The binder covers a patch of 3-dehydroquinate dehydratase from Francisella tularensis subsp. holarctica made of a short strand, nearby loops and the sides of helices. It is an 84-residue minibinder. All structures and outcomes here come from a prediction model rather than experiment, so real binding may differ.

Target: MDVLVINGPNLNLLGTRQPQFYGHKTLADINNDLLKIAKENNINIDFYQSNHEGQIIDKIQQTAAKIIIINPAAFTHTSVAIRDAFLAINKPFIEIHLSNIYNREEFRTKSFLSDIAYGCIFGFGPNGYTLALIEAINYINMKGE

Starting binder: MSEAERRALEKARELARALDKAAREENPNVESVDVEPGPKPNERDGRTRAVVTVRYEDGETAEVQGYMGDVEEFKELVLEALRQ

Predicted complex (target, then binder):
């Protein structure tokens, strides 16, 4: 397993809420686009979505992936536990958000993950997933793994 | 300042010069691109971190942060992000 994509709470509803900002792409649409890119680059990719903080933590601990792509959604602003899970496994991850969280309400401007992330991509909509995968592939190829 | 911070600043300036015209050519809705060194990074691989903030003419912003191993590689990632 090369890349694991984790989607946090409520992202299973993507494409049906606030379509004027994010269009109509569902999480399944995004995952299918990412599968195509991964196949073209001979990269094994897996996808996981959960509304439950503990399940996300368990997935982070158990994965064999070389790099993680995570959209933590609201857990970005609240979860020391997810932060600590990433610190414990010592694997790189790329944090993504569809909107720029630093251009929002004050309590939404703090991330518990950004300072320890390998990279961050905020505010490019669903294309942020594609960009994160491109960077993940570059990371894997540079490390010669 | 530390050597890592100095390298981060130098790389950020190089990236800013590389993006100055290219970003607006890639996406005409871009008003400006700002590049700053990021927070002190994990120094495990010797990479320096950059924070690229794109401001669109409608007031929206977007951000890419990452470790720069190669300014041209990071520049191309930003330009790919700007393609519509």
């Amino acid at each position: 397993m090369d890349v694991l994509v984790i989607n946090g709470p409520n992202l299973n509803l993507l494409g049906t809420r606030q379509p004027q900002f994010y269009g109509h792409k569902t999480l399944a649409d995004i995952n299918n686009d990412l599968l195509k890119i991964a196949k073209e680059n001979n990269i094994n990719i897996d996808f996981y979505q959960s509304n439950h903080e503990g399940q996300i933590i368990d997935k982070i601990q158990q994965t064999a992936a070389k790099i993680i792509i995570i959209n933590p959604a609201a857990f970005t602003h609240t979860s020391v536990a997810i932060r600590d899970a990433f610190l414990a496994i010592n694997k790189p991850f790329i944090e993504i958000h569809l909107s720029n969280i630093y251009n929002r309400e004050e309590f939404r401007t703090k991330s518990f993950l950004s300072d320890i992330a390998y990279g961050c991509i905020f505010g490019f909509g669903p294309n942020g997933y594609t960009l994160a995968l491109i960077e993940a592939i570059n990371y894997i190829n540079m490390k010669g793994e | 300042m530390s050597e890592a911070e100095r390298r981060a600043l130098e790389k950020a300036r190089e990236l800013a010069r590389a993006l100055d015209k290219a970003a607006r050519e890639e996406n005409p809705n871009v008003e400006s691109v700002d590049v700053e060194p990021g927070p002190k990074p994990n120094e495990r691989d010797g990479r320096t971190r950059a924070v690229v903030t794109v401001r669109y003419e409608d007031g929206e912003t977007a951000e890419v942060q990452g470790y720069m191993g190669d300014v041209e590689e990071f520049k191309e990632l930003v330009l790919e992000a700007l393609r519509q």

The binder's third strand pairs with the target's strand, its E63 and Q65 making backbone hydrogen bonds to target F122 and C120. Its second helix covers target F124, L131 and E135. Each round begins from the running best, and replacements always refer to the binder.

## Round 1: T61S and A62L

On the third strand, T61 hydrogen-bonds to target N100, and A62 rests against target G123 and F124. Could you tell me whether T61S with A62L improves predicted affinity?

Result: No, it drops sharply. The model cannot place the variant reliably. Leucine may be too bulky so near the target's backbone, though this round cannot separate the two replacements.

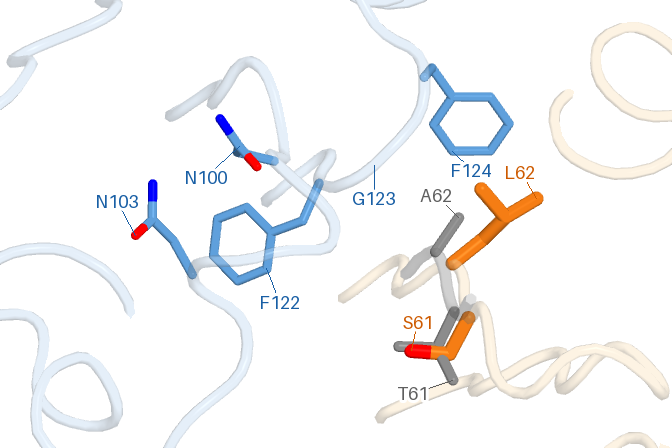
A62L and T61S by target N100, G123 and F124, with old side chains gray, new ones orange and target residues blue. In every panel, a dashed line is a polar contact in that particular model; some don't hold up in repeat predictions, and the text doesn't count them.

## Round 2: R49Q and Q65Y

R49, on the second strand, hydrogen-bonds to the backbone of target S114 and A117, while Q65 lies against target C120. Are R49Q and Q65Y tolerated without loss of predicted affinity?

Result: No, affinity is lost. No dependable pose emerges. Glutamine may lack arginine's reach, or tyrosine may suit the strand pairing poorly.

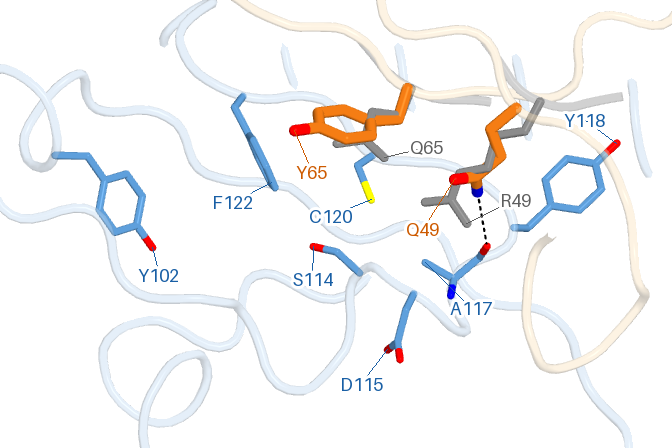
Q65Y and R49Q near target S114, A117 and C120.

## Round 3: N42Q

N42 sits in a binder loop and makes no lasting contact with the target. Is the N42Q variant a stronger predicted binder than the running best?

Result: Yes, much stronger, and it becomes the running best. Q42 makes no lasting contact either, but binder R44 now meets target Y118, and binder D45 forms a salt bridge with target K143. The longer side chain may act indirectly, by repositioning the loop.

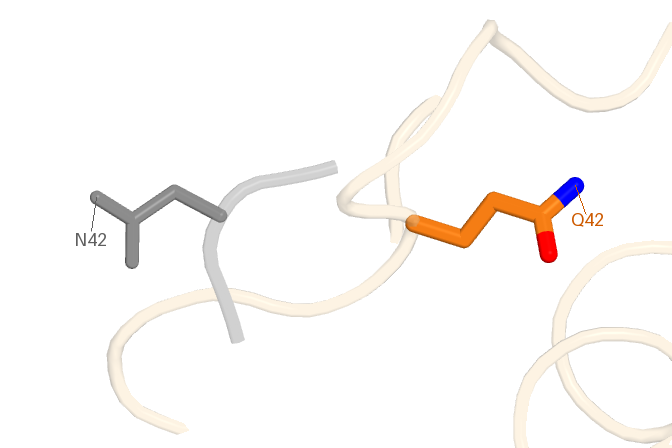
N42Q with the two binders superimposed and no target residue close enough to draw.

## Round 4: R47N and Y67V

R47, in that loop, leans on target M142, and Y67 on the third strand lies against target Y118. Tell me plainly: do R47N and Y67V help or harm predicted binding?

Result: They harm it badly. V67 still touches Y118, but N47 leaves the target, and binder R44 and D45 lose their contacts with Y118, M142 and K143. Shorter side chains may leave this corner unsupported.

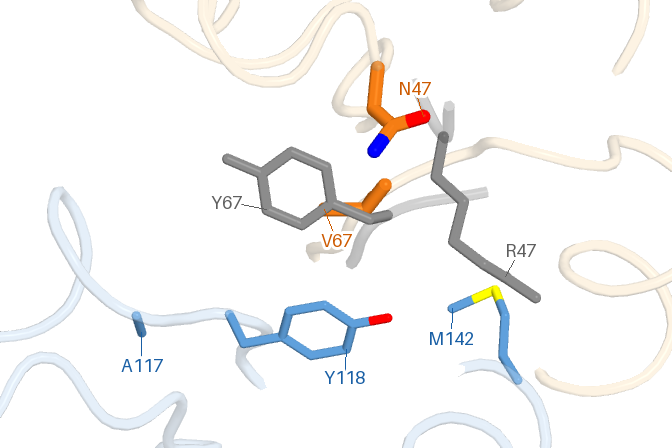
Y67V and R47N beside target Y118 and M142.

## Round 5: R47Q and L82K

R47 contacts target M142, while L82, on the second helix, only grazes target F124. Do R47Q and L82K weaken or strengthen the modelled association?

Result: They weaken it greatly, leaving the pose uncertain. Glutamine shortens the reach toward M142, and lysine brings charge near a hydrophobic patch; either could be responsible.

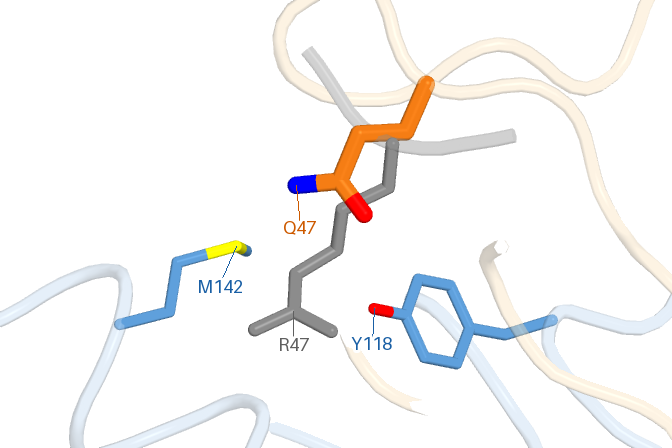
R47Q near target Y118 and M142, overlaid on the earlier design's pose.

## Round 6: A62Y and E80L

A62 faces target G123 and F124, and E80 on the second helix touches target L131. Might A62Y with E80L improve predicted affinity?

Result: No, it falls steeply. Both new residues keep those partners. However, binder T61 loses a hydrogen bond to target N103, and binder R47 trades M142 for a hydrogen bond to Y118. The large ring may nudge the strand out of place.

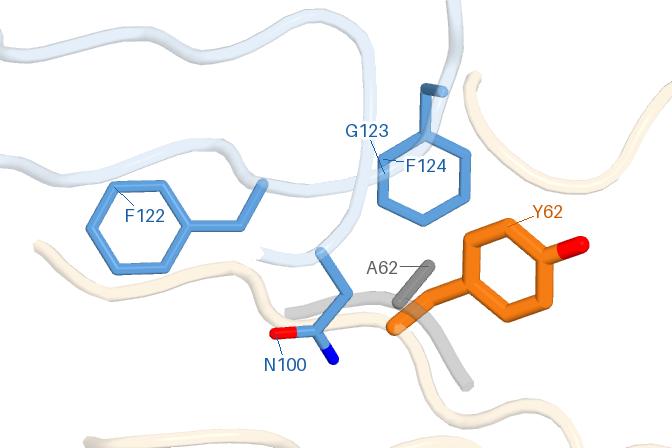
A62Y against target G123 and F124.

## Round 7: K40L and Y67D

The loop residue K40 brushes target D115, and Y67 meets target Y118. Can the binder take K40L and Y67D without losing predicted affinity?

Result: No, the loss is large, and the model finds no convincing placement. Aspartate is probably a poor substitute for a ring beside Y118, and removing a positive charge near D115 may also matter.

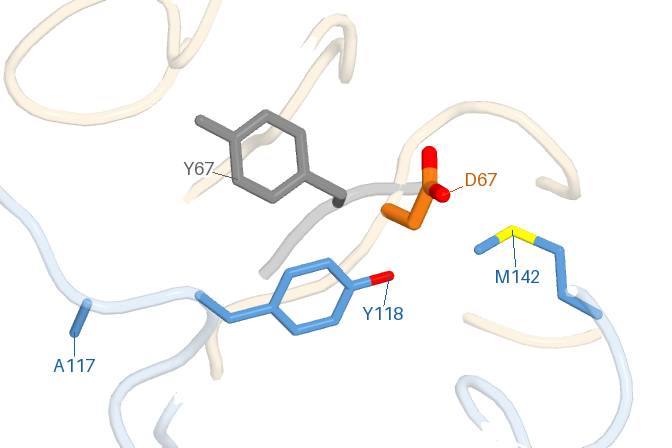
Y67D near target Y118 and M142, overlaid on the earlier design's pose.

## Round 8: Q65F

Q65 touches target C120 and pairs with its backbone. Is the Q65F variant expected to bind more strongly than the running best?

Result: No, far more weakly. F65 keeps the pairing and adds target G119, and hydrogen bonds appear from binder E73 and A81 to target N138 and N127. Yet binder E63 stops nestling against target F122. A ring here may distort the strand's fit, which would also accord with round 2.

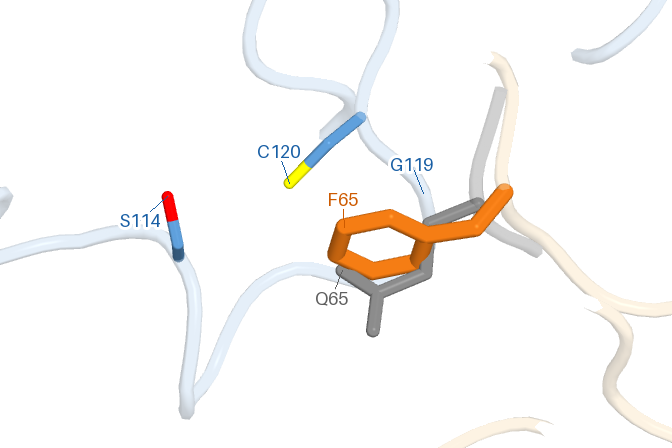
Q65F beside target G119 and C120.

## Round 9: R49L and L82I

R49 bonds to the target's backbone at S114 and A117, and L82 skims target F124. Do R49L and L82I help or harm predicted binding?

Result: They harm it severely. I82 remains marginal, while L49, whose side chain cannot hydrogen-bond, loses the target. Binder E73 gains a bond to N138, but binder E63 loses its close fit with F122. The missing arginine is the likelier cause.

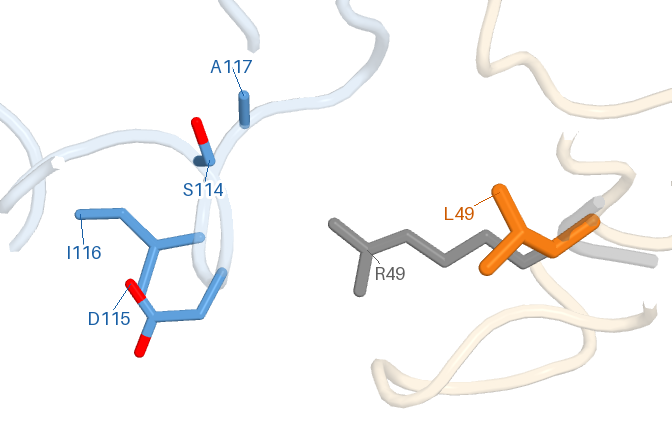
R49L near target S114, D115 and A117.

## Round 10: E60S and A62S

On the third strand, E60 lightly touches target N103, and A62 sits against target G123 and F124. Do E60S and A62S weaken or strengthen the predicted association?

Result: They weaken it. S60 loses its contact, while S62 keeps both partners. A hydroxyl may suit this nonpolar spot less well than alanine's methyl group.

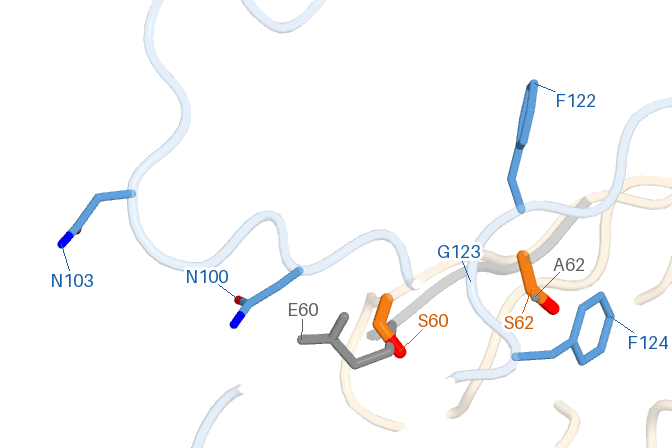
A62S and E60S near target N103, G123 and F124.

## Round 11: G66A and A81V

G66 on the third strand grazes target Y118, G119 and E135, and A81 on the second helix meets target F124 and L131. Could you tell me whether G66A with A81V raises predicted affinity?

Result: No, it drops sharply. V81 keeps its partners, but A66 brushes only E135. Although binder E73 gains a bond to N138, binder L77 loses E135 and binder E80 loses L131. The added bulk may shift the helix.

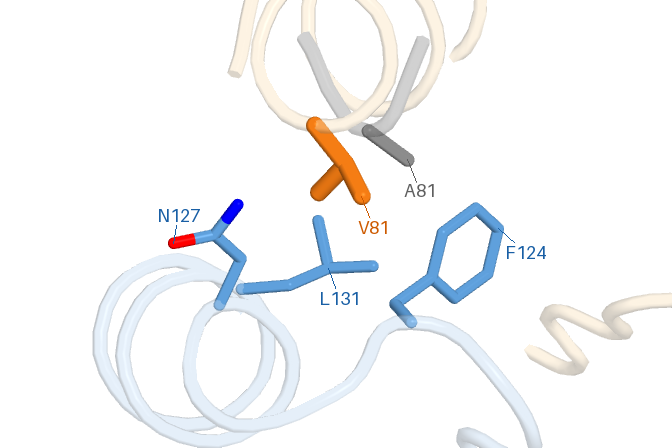
A81V by target F124, N127 and L131.

## Round 12: A62H and E73S

A62 adjoins target G123 and F124, and E73 on the second helix touches target N138. Are A62H and E73S tolerated, as judged by predicted affinity?

Result: No, much is lost, and the pose becomes unreliable. Every replacement of A62 has accompanied a loss, suggesting a snug nonpolar site, though none was tested alone.

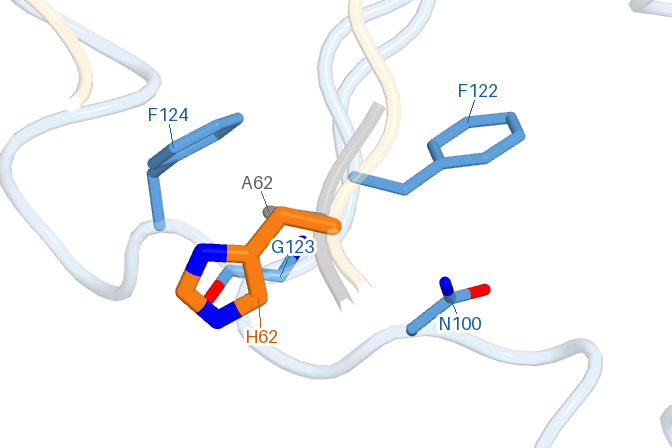
A62H by target G123 and F124.

## Round 13: T61S and L77F

T61 hydrogen-bonds to target N100 and N103, and L77 on the second helix lies against target I134 and E135. Does T61S with L77F make a stronger predicted binder?

Result: Yes, stronger, and both are carried forward. S61 keeps only the N100 bond. F77 spans L131, I134 and E135, while binder E80 loses L131. The ring probably covers this largely hydrophobic helix face more fully.

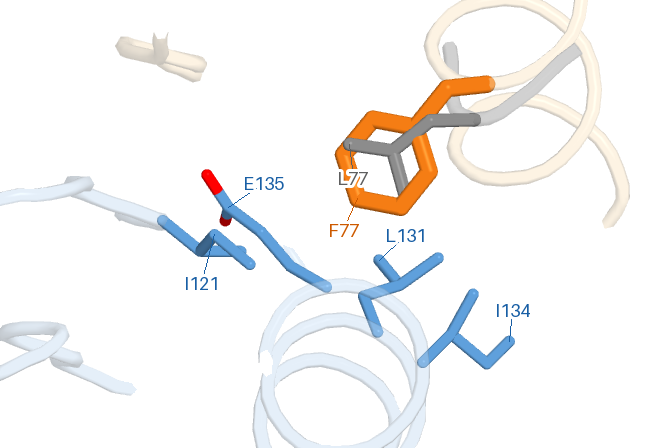
L77F against target L131, I134 and E135.

## Round 14: S61T

S61 hydrogen-bonds to target N100. Does restoring threonine with S61T help or harm predicted binding?

Result: Neither, really, so S61 stays. T61 regains N103 and binder Q84 touches target N127, to no clear benefit. This points to L77F as the source of the previous gain, and to A62L as the trouble in round 1.

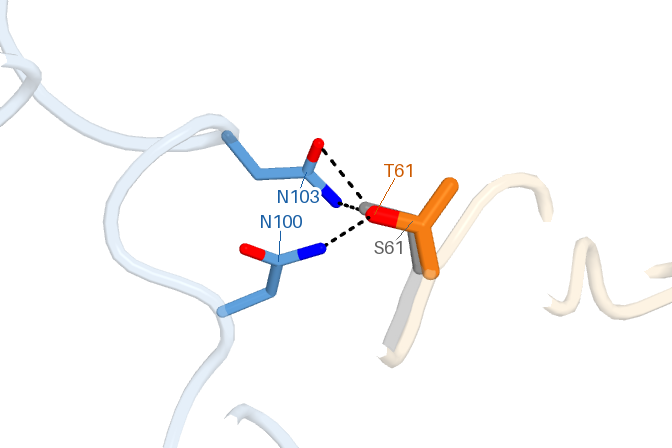
S61T beside target N100 and N103.

## Round 15: Y67R and F77H

Y67 rests on target Y118, and F77 on target L131, I134 and E135. Do Y67R and F77H weaken or strengthen the modelled association?

Result: They weaken it greatly, and no trustworthy pose remains. Both put more polar groups where aromatic rings met the target, probably sacrificing hydrophobic contact.

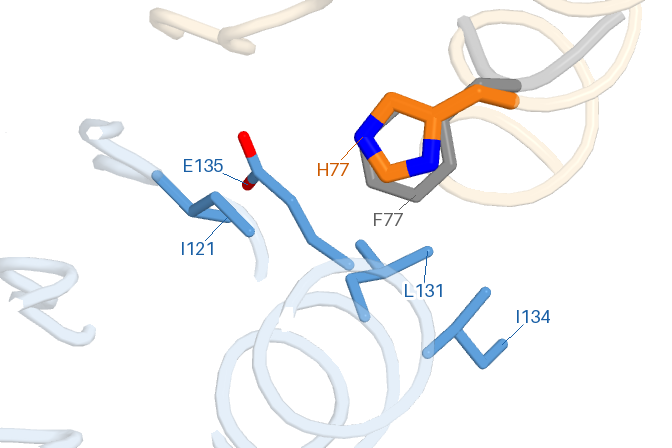
F77H near target L131, I134 and E135, overlaid on the earlier design's pose.

## Round 16: V64I and F74R

V64 on the third strand touches target F124, while F74 on the second helix has no lasting target contact. Might V64I with F74R improve predicted affinity?

Result: Yes, it improves, giving a new running best. I64 stays against F124, and R74 forms a salt bridge with target E135. Binder Q84 reaches N127, and binder E73 comes near the like-charged E135. The salt bridge or a fuller fit at F124 could explain the gain.

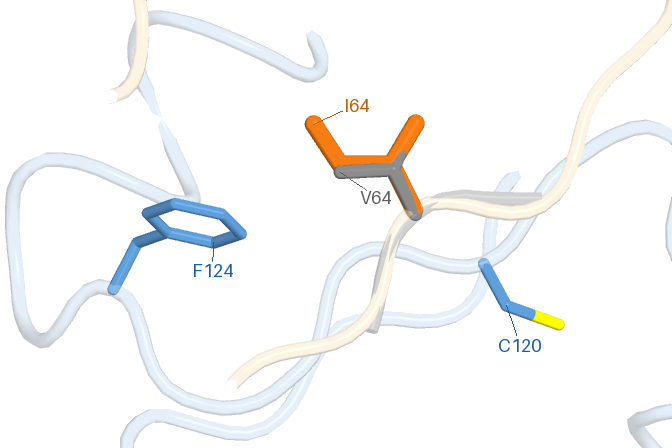
V64I beside target C120 and F124.

## Round 17: Y67R and L82T

Y67 contacts target Y118, and L82 is at the fringe of target F124. Are Y67R and L82T tolerated without loss of predicted affinity?

Result: No, the loss is large. R67 still touches Y118, but T82 leaves the target, and binder R44 and D45 lose their contacts as in round 4. The tyrosine may help hold that loop in place.

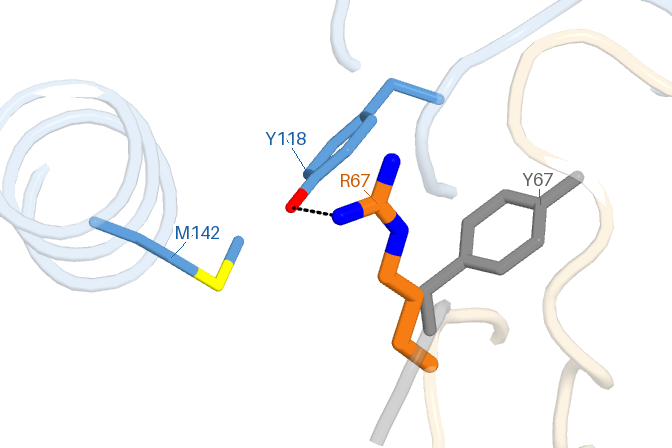
Y67R near target Y118 and M142.

## Round 18: R47M and L82F

R47 leans on target M142, and L82 just reaches target F124. Is the variant with R47M and L82F predicted to outbind the running best?

Result: No, it is weaker. M47 keeps M142, F82 settles against F124, and binder E73 no longer crowds E135's charge. These contacts do not explain the loss.

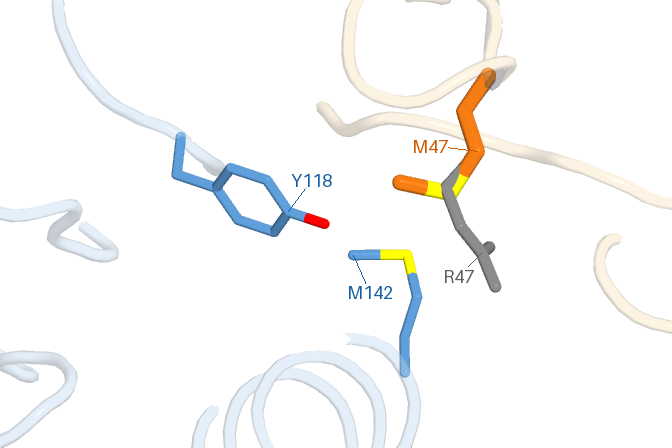
R47M beside target Y118 and M142.

## What this target wants

The overall best comes from round 16 and carries N42Q, T61S, V64I, F74R and L77F. Its interface is modelled with confidence, and its predicted binding is far better than the start's.

Final binder: MSEAERRALEKARELARALDKAAREENPNVESVDVEPGPKPQERDGRTRAVVTVRYEDGESAEIQGYMGDVEERKEFVLEALRQ

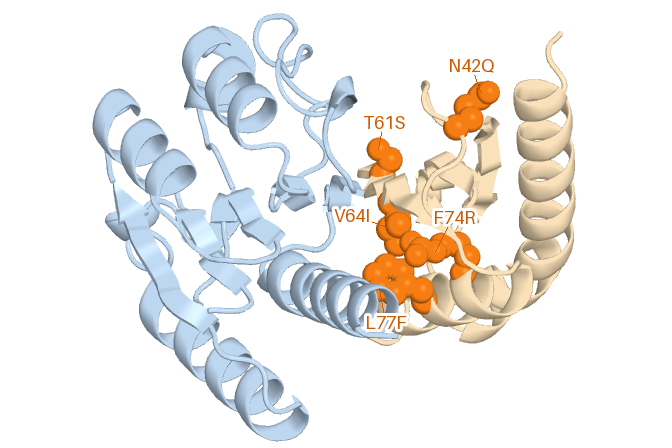
The final complex, target pale blue and binder pale orange, with side chains that differ from the start as orange spheres.

The predictions favor a closely paired strand, with binder E63 and Q65 bonded to the backbone of target F122 and C120. Along it, they favor serine or threonine at 61 for target N100, alanine at 62, a branched hydrophobic residue at 64 for target F124, and tyrosine at 67 for target Y118.

On the binder's helix, they favor phenylalanine at 77 over target L131 and I134, alanine at 81, and arginine at 74 opposite target E135. Elsewhere they favor glutamine at 42, R44 against target Y118, D45 paired with target K143, R47 on target M142, and R49 reaching the target's backbone.

They disfavor a ring at 65 and, less certainly because these replacements came in pairs, extra bulk at 62, 66 or 81, histidine at 77, and replacing R47, R49, Y67 or L82.